A minibinder against the toxin CcdB

The target is the toxin CcdB from Leclercia.

Target sequence: MQFCVYRNKGKNKAYPYLLEVQSPLADDYLGAKLVIPLAKSDFFSSKIPERMFPLVVINGQQYRLITADIVAAPNELFGDKVADLRHQSDLIKGAIDFMFYGF

Starting binder: PTRLEQLTEVLKEFYSPKVVEGVVEELKKEGELLDLVENSDDVLDVMYAVASALSPVIPYGPGLSREEFKEEPDKLPYGLVRIIVKKFLNQ

Predicted structure:
Amino acid sequence: MQFCVYRNKGKNKAYPYLLEVQSPLADDYLGAKLVIPLAKSDFFSSKIPERMFPLVVINGQQYRLITADIVAAPNELFGDKVADLRHQSDLIKGAIDFMFYGF
Amino acid sequence: PTRLEQLTEVLKEFYSPKVVEGVVEELKKEGELLDLVENSDDVLDVMYAVASALSPVIPYGPGLSREEFKEEPDKLPYGLVRIIVKKFLNQ
């Protein structure tokens, strides 16, 4: 579901979670969905551009949206849903808008 | 300043001091990777070096060979590494 967070079943342990950003109106019959990976905030500088790499909280821990690493993830990589970030949709859309359009 | 020093300053804009120190140490240990940073102007070569040096510092999981990395660069989640490397090469 768009703006929900899922456990990453893939081998990349730096990205434990996947944030689904693909619209439910988009056709997904290709067996993949567009995601932004989440990584622990302590890997990153406090100087990192906040609008492009905003902070979110998942199960009491801080993560950054690694918006530059947006990718189509095969459906097989989606584990259990661990969070629902639909209440922060404007923050997430803002990161995508900054990356694509600079505002 | 050396190219490694220039790359280090760009890395500091995005990664924590602990991660940056780890990446620099890995590049210094791996002569092939360091050679790419010092001598290549190919974005994909330098991305390979940086991504490979990040792997033991941030547990990205199994690494890719240089050939695998260059064959499918757009299918890999290395957009941040690409930003860093392009900034480094444009200085």

All structures and outcomes here come from computer prediction, not measurement, and real binding may differ.

Q: The binder's Y60, in a loop, only grazes the target's N12, A14 and Y15. What does Y60F do?

A: The mutant is expected to bind about as well as the starting design, which is kept. Phenylalanine settles against the target's N12 and A14, and the tyrosine hydroxyl appears dispensable.

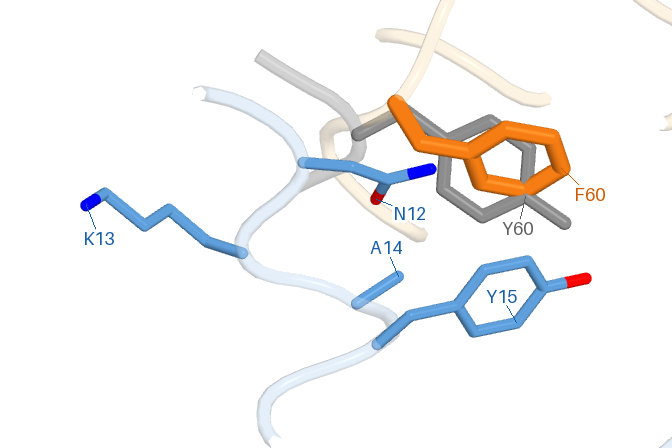
Y60F, with the old side chain in gray, the new one in orange and the target's N12, K13, A14 and Y15 in blue. Here and below, any dashes link polar atoms that lie close in one sampled model; a bond that most other predictions lack is treated as absent in the text.

Q: I58, in the binder's fourth helix, rests against the target's A14 and F43. How does I58V compare?

A: Predicted binding hardly moves, so isoleucine stays. Valine, one carbon smaller, loses A14 but still reaches F43, which may be the more useful contact.

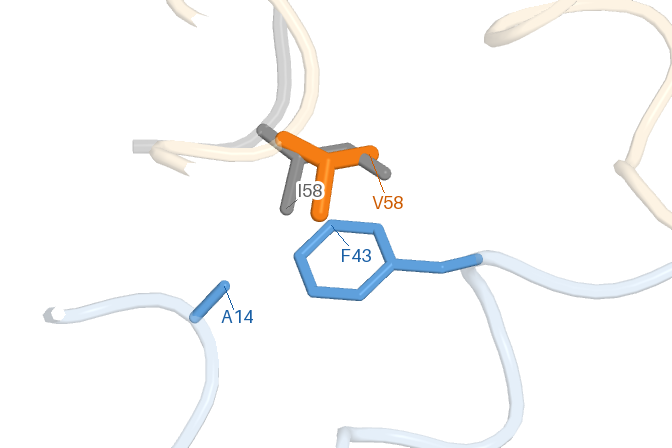
I58V with the target's A14 and F43.

Q: In the binder's first helix, F14 lies against the target's I48 and makes a backbone-to-backbone hydrogen bond with S45. What follows from F14E?

A: This design is expected to be a much weaker binder and is discarded. The backbone bond survives, but the contact with I48 is gone. A charged carboxylate is probably a poor substitute for a ring beside this hydrophobic part of the target.

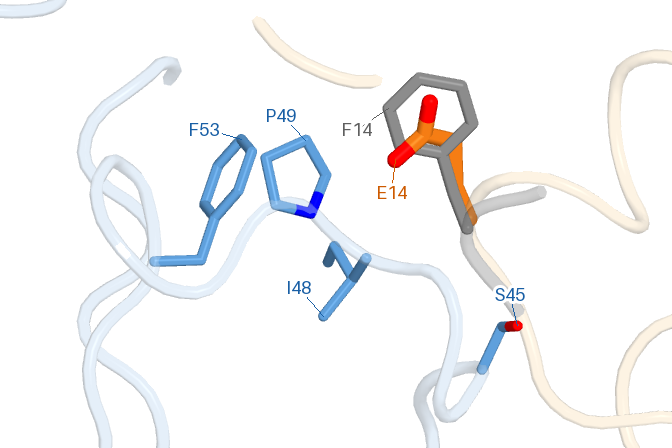
F14E with the target's S45, I48, P49 and F53.

Q: What about F14L, at that same binder position beside the target's I48 and S45?

A: A weaker binder is again expected, though the drop is smaller, and F14 remains. Leucine keeps both the S45 bond and the I48 contact, while the binder's P77 loses touch with the target's Y15. Taken together, the two substitutions suggest that hydrophobic character helps here and that a broad aromatic ring fits best of those tried.

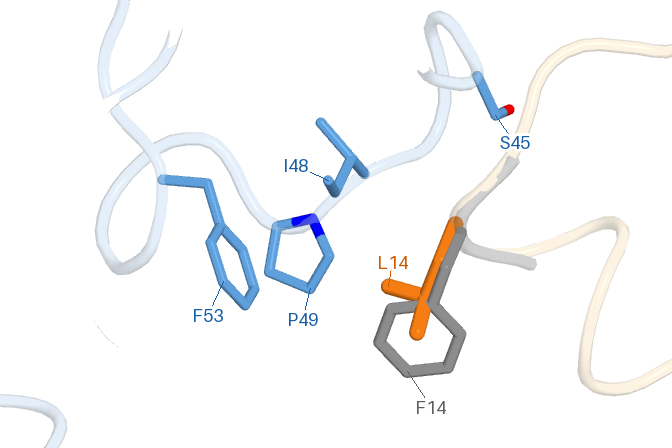
F14L with the target's S45, I48, P49 and F53.

Q: The binder's loop residue P77 sits against the target's Y15 and D69. What happens with P77R?

A: Little change in binding is expected, and proline is retained. Arginine gives up those contacts and leans on the target's V71, perhaps an even trade. Although the target's acidic D69 is nearby, no salt bridge appears.

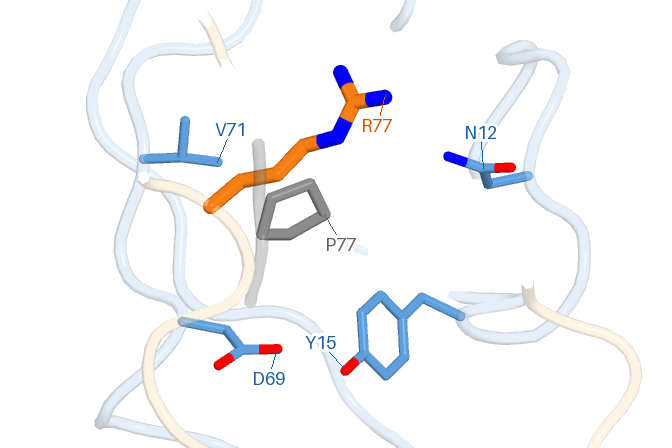
P77R with the target's N12, Y15, D69 and V71.

Q: The binder's own Y15, in the loop after its first helix, touches the target's F44. How does Y15Q fare?

A: It is expected to make a weaker binder, so tyrosine stays. Glutamine merely brushes the target's F43, F44 and S45. The binder's L80 now meets F44, but that seems not to make up for replacing an aromatic partner with a flexible, polar one.

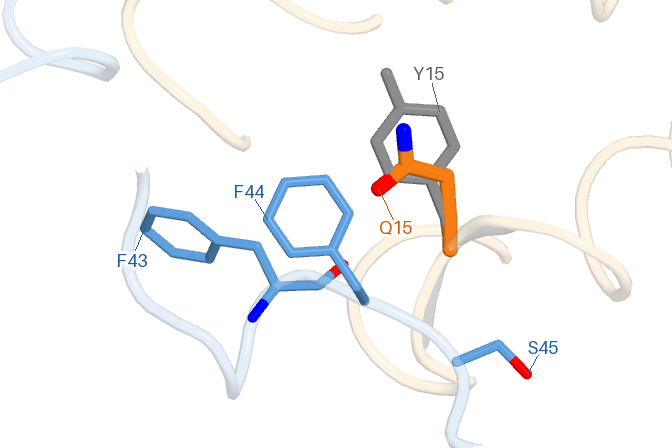
Y15Q with the target's F43, F44 and S45.

Q: P59, in a binder loop, presses against the target's K13 and forms backbone-to-backbone hydrogen bonds with K13 and A14. What is the effect of P59G?

A: The result is expected to be a much stronger binder, and it becomes the best design so far. Glycine loses the side-chain contact with K13 but keeps the backbone bonds. The backbone of the binder's G61 gains a hydrogen bond to the target's N12, and the binder's P77 reaches the target's V71. Removing proline's rigid ring probably lets this loop lie more comfortably along the target's loop.

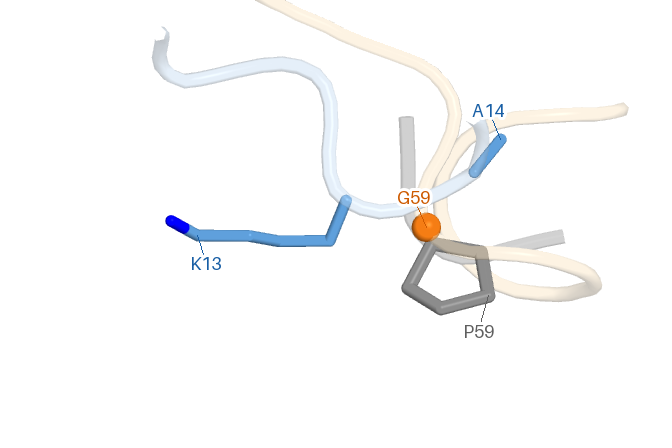
P59G with the target's K13 and A14.

Q: With G59 now in place, consider E13 in the binder's first helix, which only skims the target's S45, K47 and I48. What does E13S change?

A: Expected binding stays level with the best design so far, and the mutation is not kept. Serine has the same faint contacts, suggesting that glutamate's charge gains little from the target's K47.

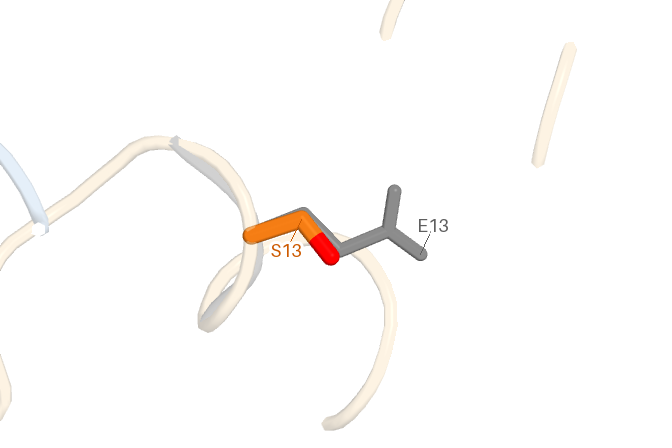
E13S, with no target residue close enough to be drawn.

Q: G79, in the binder's sixth helix, hydrogen-bonds through its backbone to the target's D69. Where does G79A lead?

A: It leads to what is expected to be a weaker binder, and glycine stays. The bond to D69 persists, but the binder's neighboring L80 loses contact with the target's I66. Alanine usually suits helices, yet here even a methyl group may be enough to nudge the helix out of its seat.

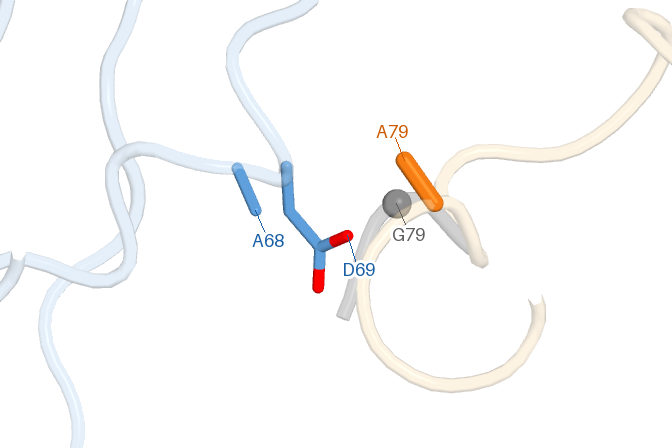
G79A with the target's A68 and D69.

Q: P73, in the binder's fifth helix, has no lasting contact with the target. What comes of P73V?

A: This version is expected to be a stronger binder and takes over as the best design so far, carrying P59G+P73V. Valine has no lasting target contact either, so the contacts do not explain the gain. An effect on the binder's own fold is possible, since valine restores the backbone NH that proline lacks.

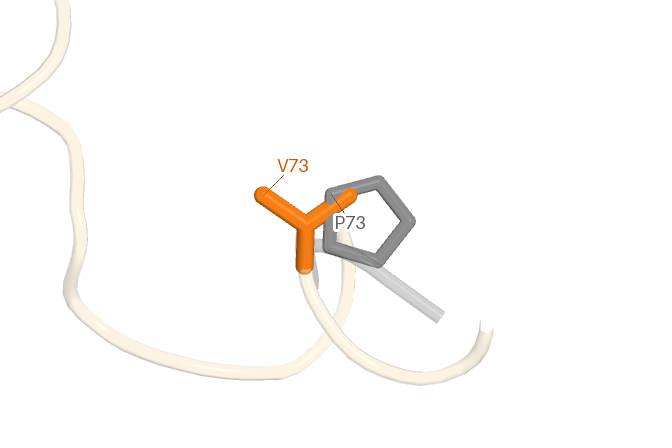
P73V, with no target residue near enough to be drawn.

Q: The binder's I83, in the sixth helix, lightly touches the target's M52 and A68. How does I83L do?

A: Binding is expected to be much the same, so I83 remains. Leucine grazes only M52, while the binder's F14 picks up the target's F53. This marginal position seems to accept either hydrophobic shape.

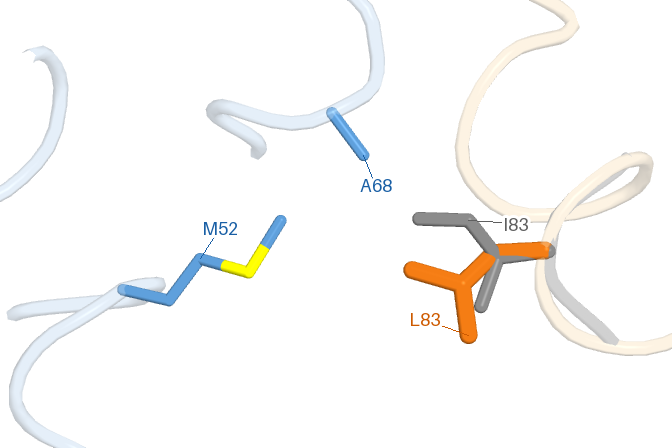
I83L with the target's M52 and A68.

Q: K12, in the binder's first helix, makes a hydrogen bond from its backbone to the target's S45. Does K12R make a difference?

A: It is expected to be neither a stronger nor a weaker binder, and lysine is kept. Arginine makes the same bond, as one might anticipate when the contact belongs to the main chain and the charge is unchanged.

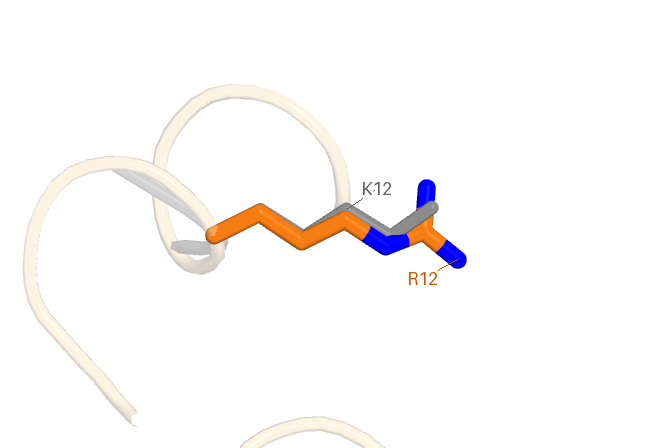
K12R, with no target residue within drawing range.

Q: L80, in the binder's sixth helix, nestles against the target's F53 and I66, and its backbone hydrogen-bonds to D69. What does L80R bring?

A: A much weaker binder is expected, and the mutation is dropped. Arginine keeps the I66 contact and the backbone bond, lies against the target's D69 with a salt bridge, and hydrogen-bonds to the target's Y15. However, it leaves F53. Elsewhere, the binder's G59 loses its bond to the target's A14, Y60 shifts from A14 to N12, and S16 lets go of the target's F44, although the binder's F14 gains F53. The likely lesson is that new polar bonds do not repay the cost of forcing a long, charged side chain into a hydrophobic spot.

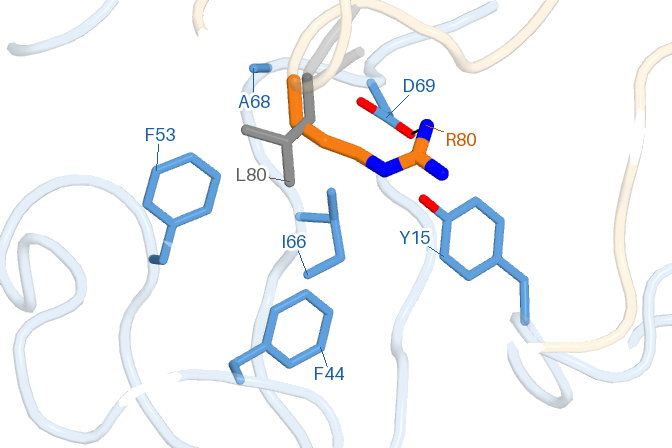
L80R with the target's Y15, F44, F53, I66, A68 and D69.

Q: Back at the binder's E13, with its faint contacts to the target's S45, K47 and I48, what does E13D do?

A: The prediction for binding is essentially unchanged, and E13 stays. Aspartate skims the same residues. With serine also tolerated, neither length nor charge seems to matter much here.

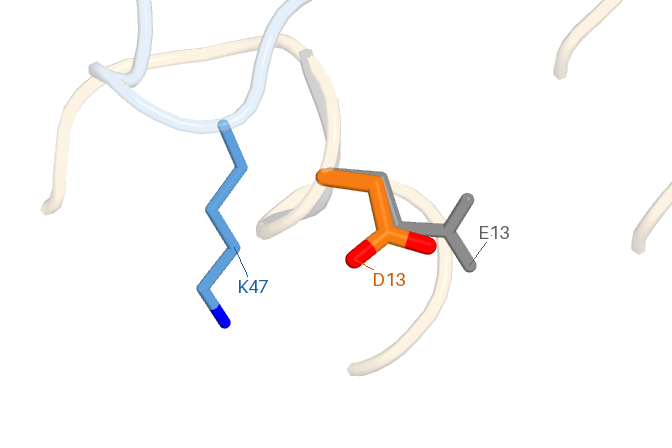
E13D with the target's K47.

Q: In the best design so far, the binder's loop residue S16 hydrogen-bonds to the backbone of the target's D42, pairs backbone to backbone with F43 and touches F44. What is the result of S16A?

A: The two designs are expected to bind comparably, so serine is retained. Alanine loses the D42 bond, keeps the backbone pairing and rests against both F43 and F44. The added nonpolar contact may offset the missing hydroxyl.

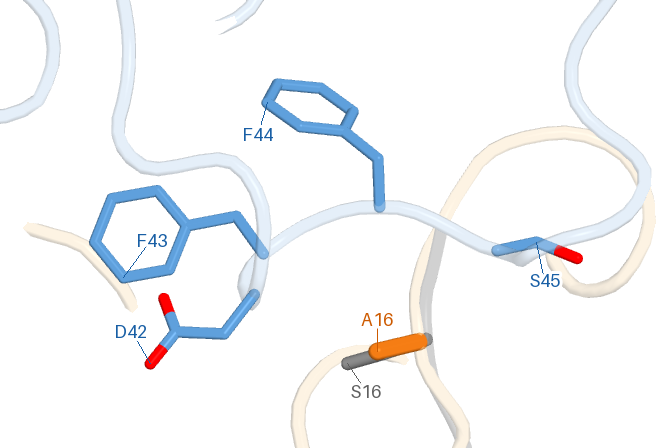
S16A with the target's D42, F43, F44 and S45.

Q: The binder's I58 still lies against the target's A14 and F43. How does I58V behave alongside P59G+P73V?

A: Once again no real change in binding is expected, and isoleucine stays. This time valine keeps both contacts. The binder's F14 gains the target's P49, while S16 loses the target's F44. Either branched hydrophobic residue appears adequate.

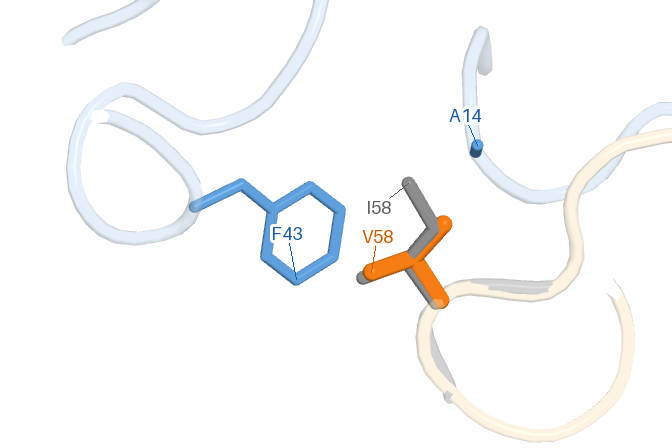
I58V in the P59G+P73V design, with the target's A14 and F43.

Q: The binder's Y60 now rests on the target's A14 and Y15. What happens with Y60T?

A: Expected binding is about equal, and the best design so far stands. Threonine contacts the target's N12 instead, the binder's G61 loses its bond to N12, and the binder's F14 gains the target's F53. A ring therefore seems optional at position 60, and the G61 bond alone is unlikely to account for the benefit of P59G.

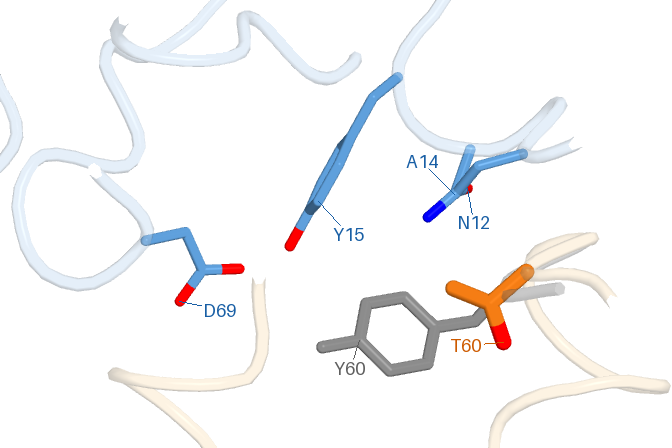
Y60T with the target's N12, A14, Y15 and D69.

Q: The binder's G59 pairs its backbone with those of the target's K13 and A14. How does G59W turn out?

A: This mutant is expected to be a much weaker binder and is set aside. Tryptophan touches A14, but the backbone bonds disappear. The binder's I58 and Y60 also lose the target's A14, and S16 loses the target's F44. The bulky side chain probably props the loops apart. Proline allowed the pairing and glycine does better still, which suggests that a close, unstrained backbone approach is what counts.

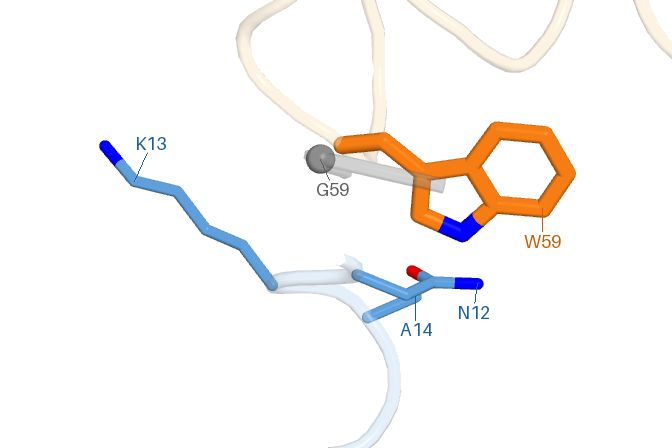
G59W with the target's N12, K13 and A14.

The best design overall carries P59G+P73V. It is expected to be a much stronger binder than the starting design, and its interface is predicted with confidence.

Final binder: PTRLEQLTEVLKEFYSPKVVEGVVEELKKEGELLDLVENSDDVLDVMYAVASALSPVIGYGPGLSREEFKEEVDKLPYGLVRIIVKKFLNQ

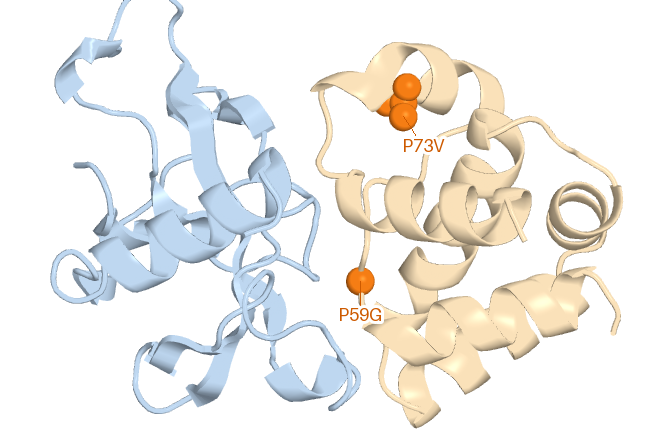
The whole final complex, with the target in pale blue, the binder in pale orange and the side chains that differ from the start as orange spheres.

What, then, does this target want? The predictions favor close backbone contact in three places. Binder positions 12, 14 and 16 hydrogen-bond to the target's D42 to S45 stretch, positions 59 and 61 to its N12 to A14 loop, and positions 79 and 80 to its D69. Glycine is preferred at 59 and 79, where bulk at the former and even a methyl at the latter lower predicted binding.

Around those bonds, the predictions favor nonpolar and aromatic side chains on the binder: phenylalanine at 14 against the target's I48, tyrosine at 15 against F44, leucine at 80 against F53 and I66, and isoleucine or valine at 58 against F43. The binder's V19 and P62 also touch the target, at F43 and K11 respectively, but were not varied. Away from the interface, valine is favored over proline at 73, for reasons the contacts do not reveal.

Binder positions 12, 13, 16, 60, 77 and 83 tolerate the substitutions tried. What the predictions advise against is crowding the backbone contacts, or trading the side chains at 14, 15 and 80 for polar or charged ones, even when a salt bridge is on offer.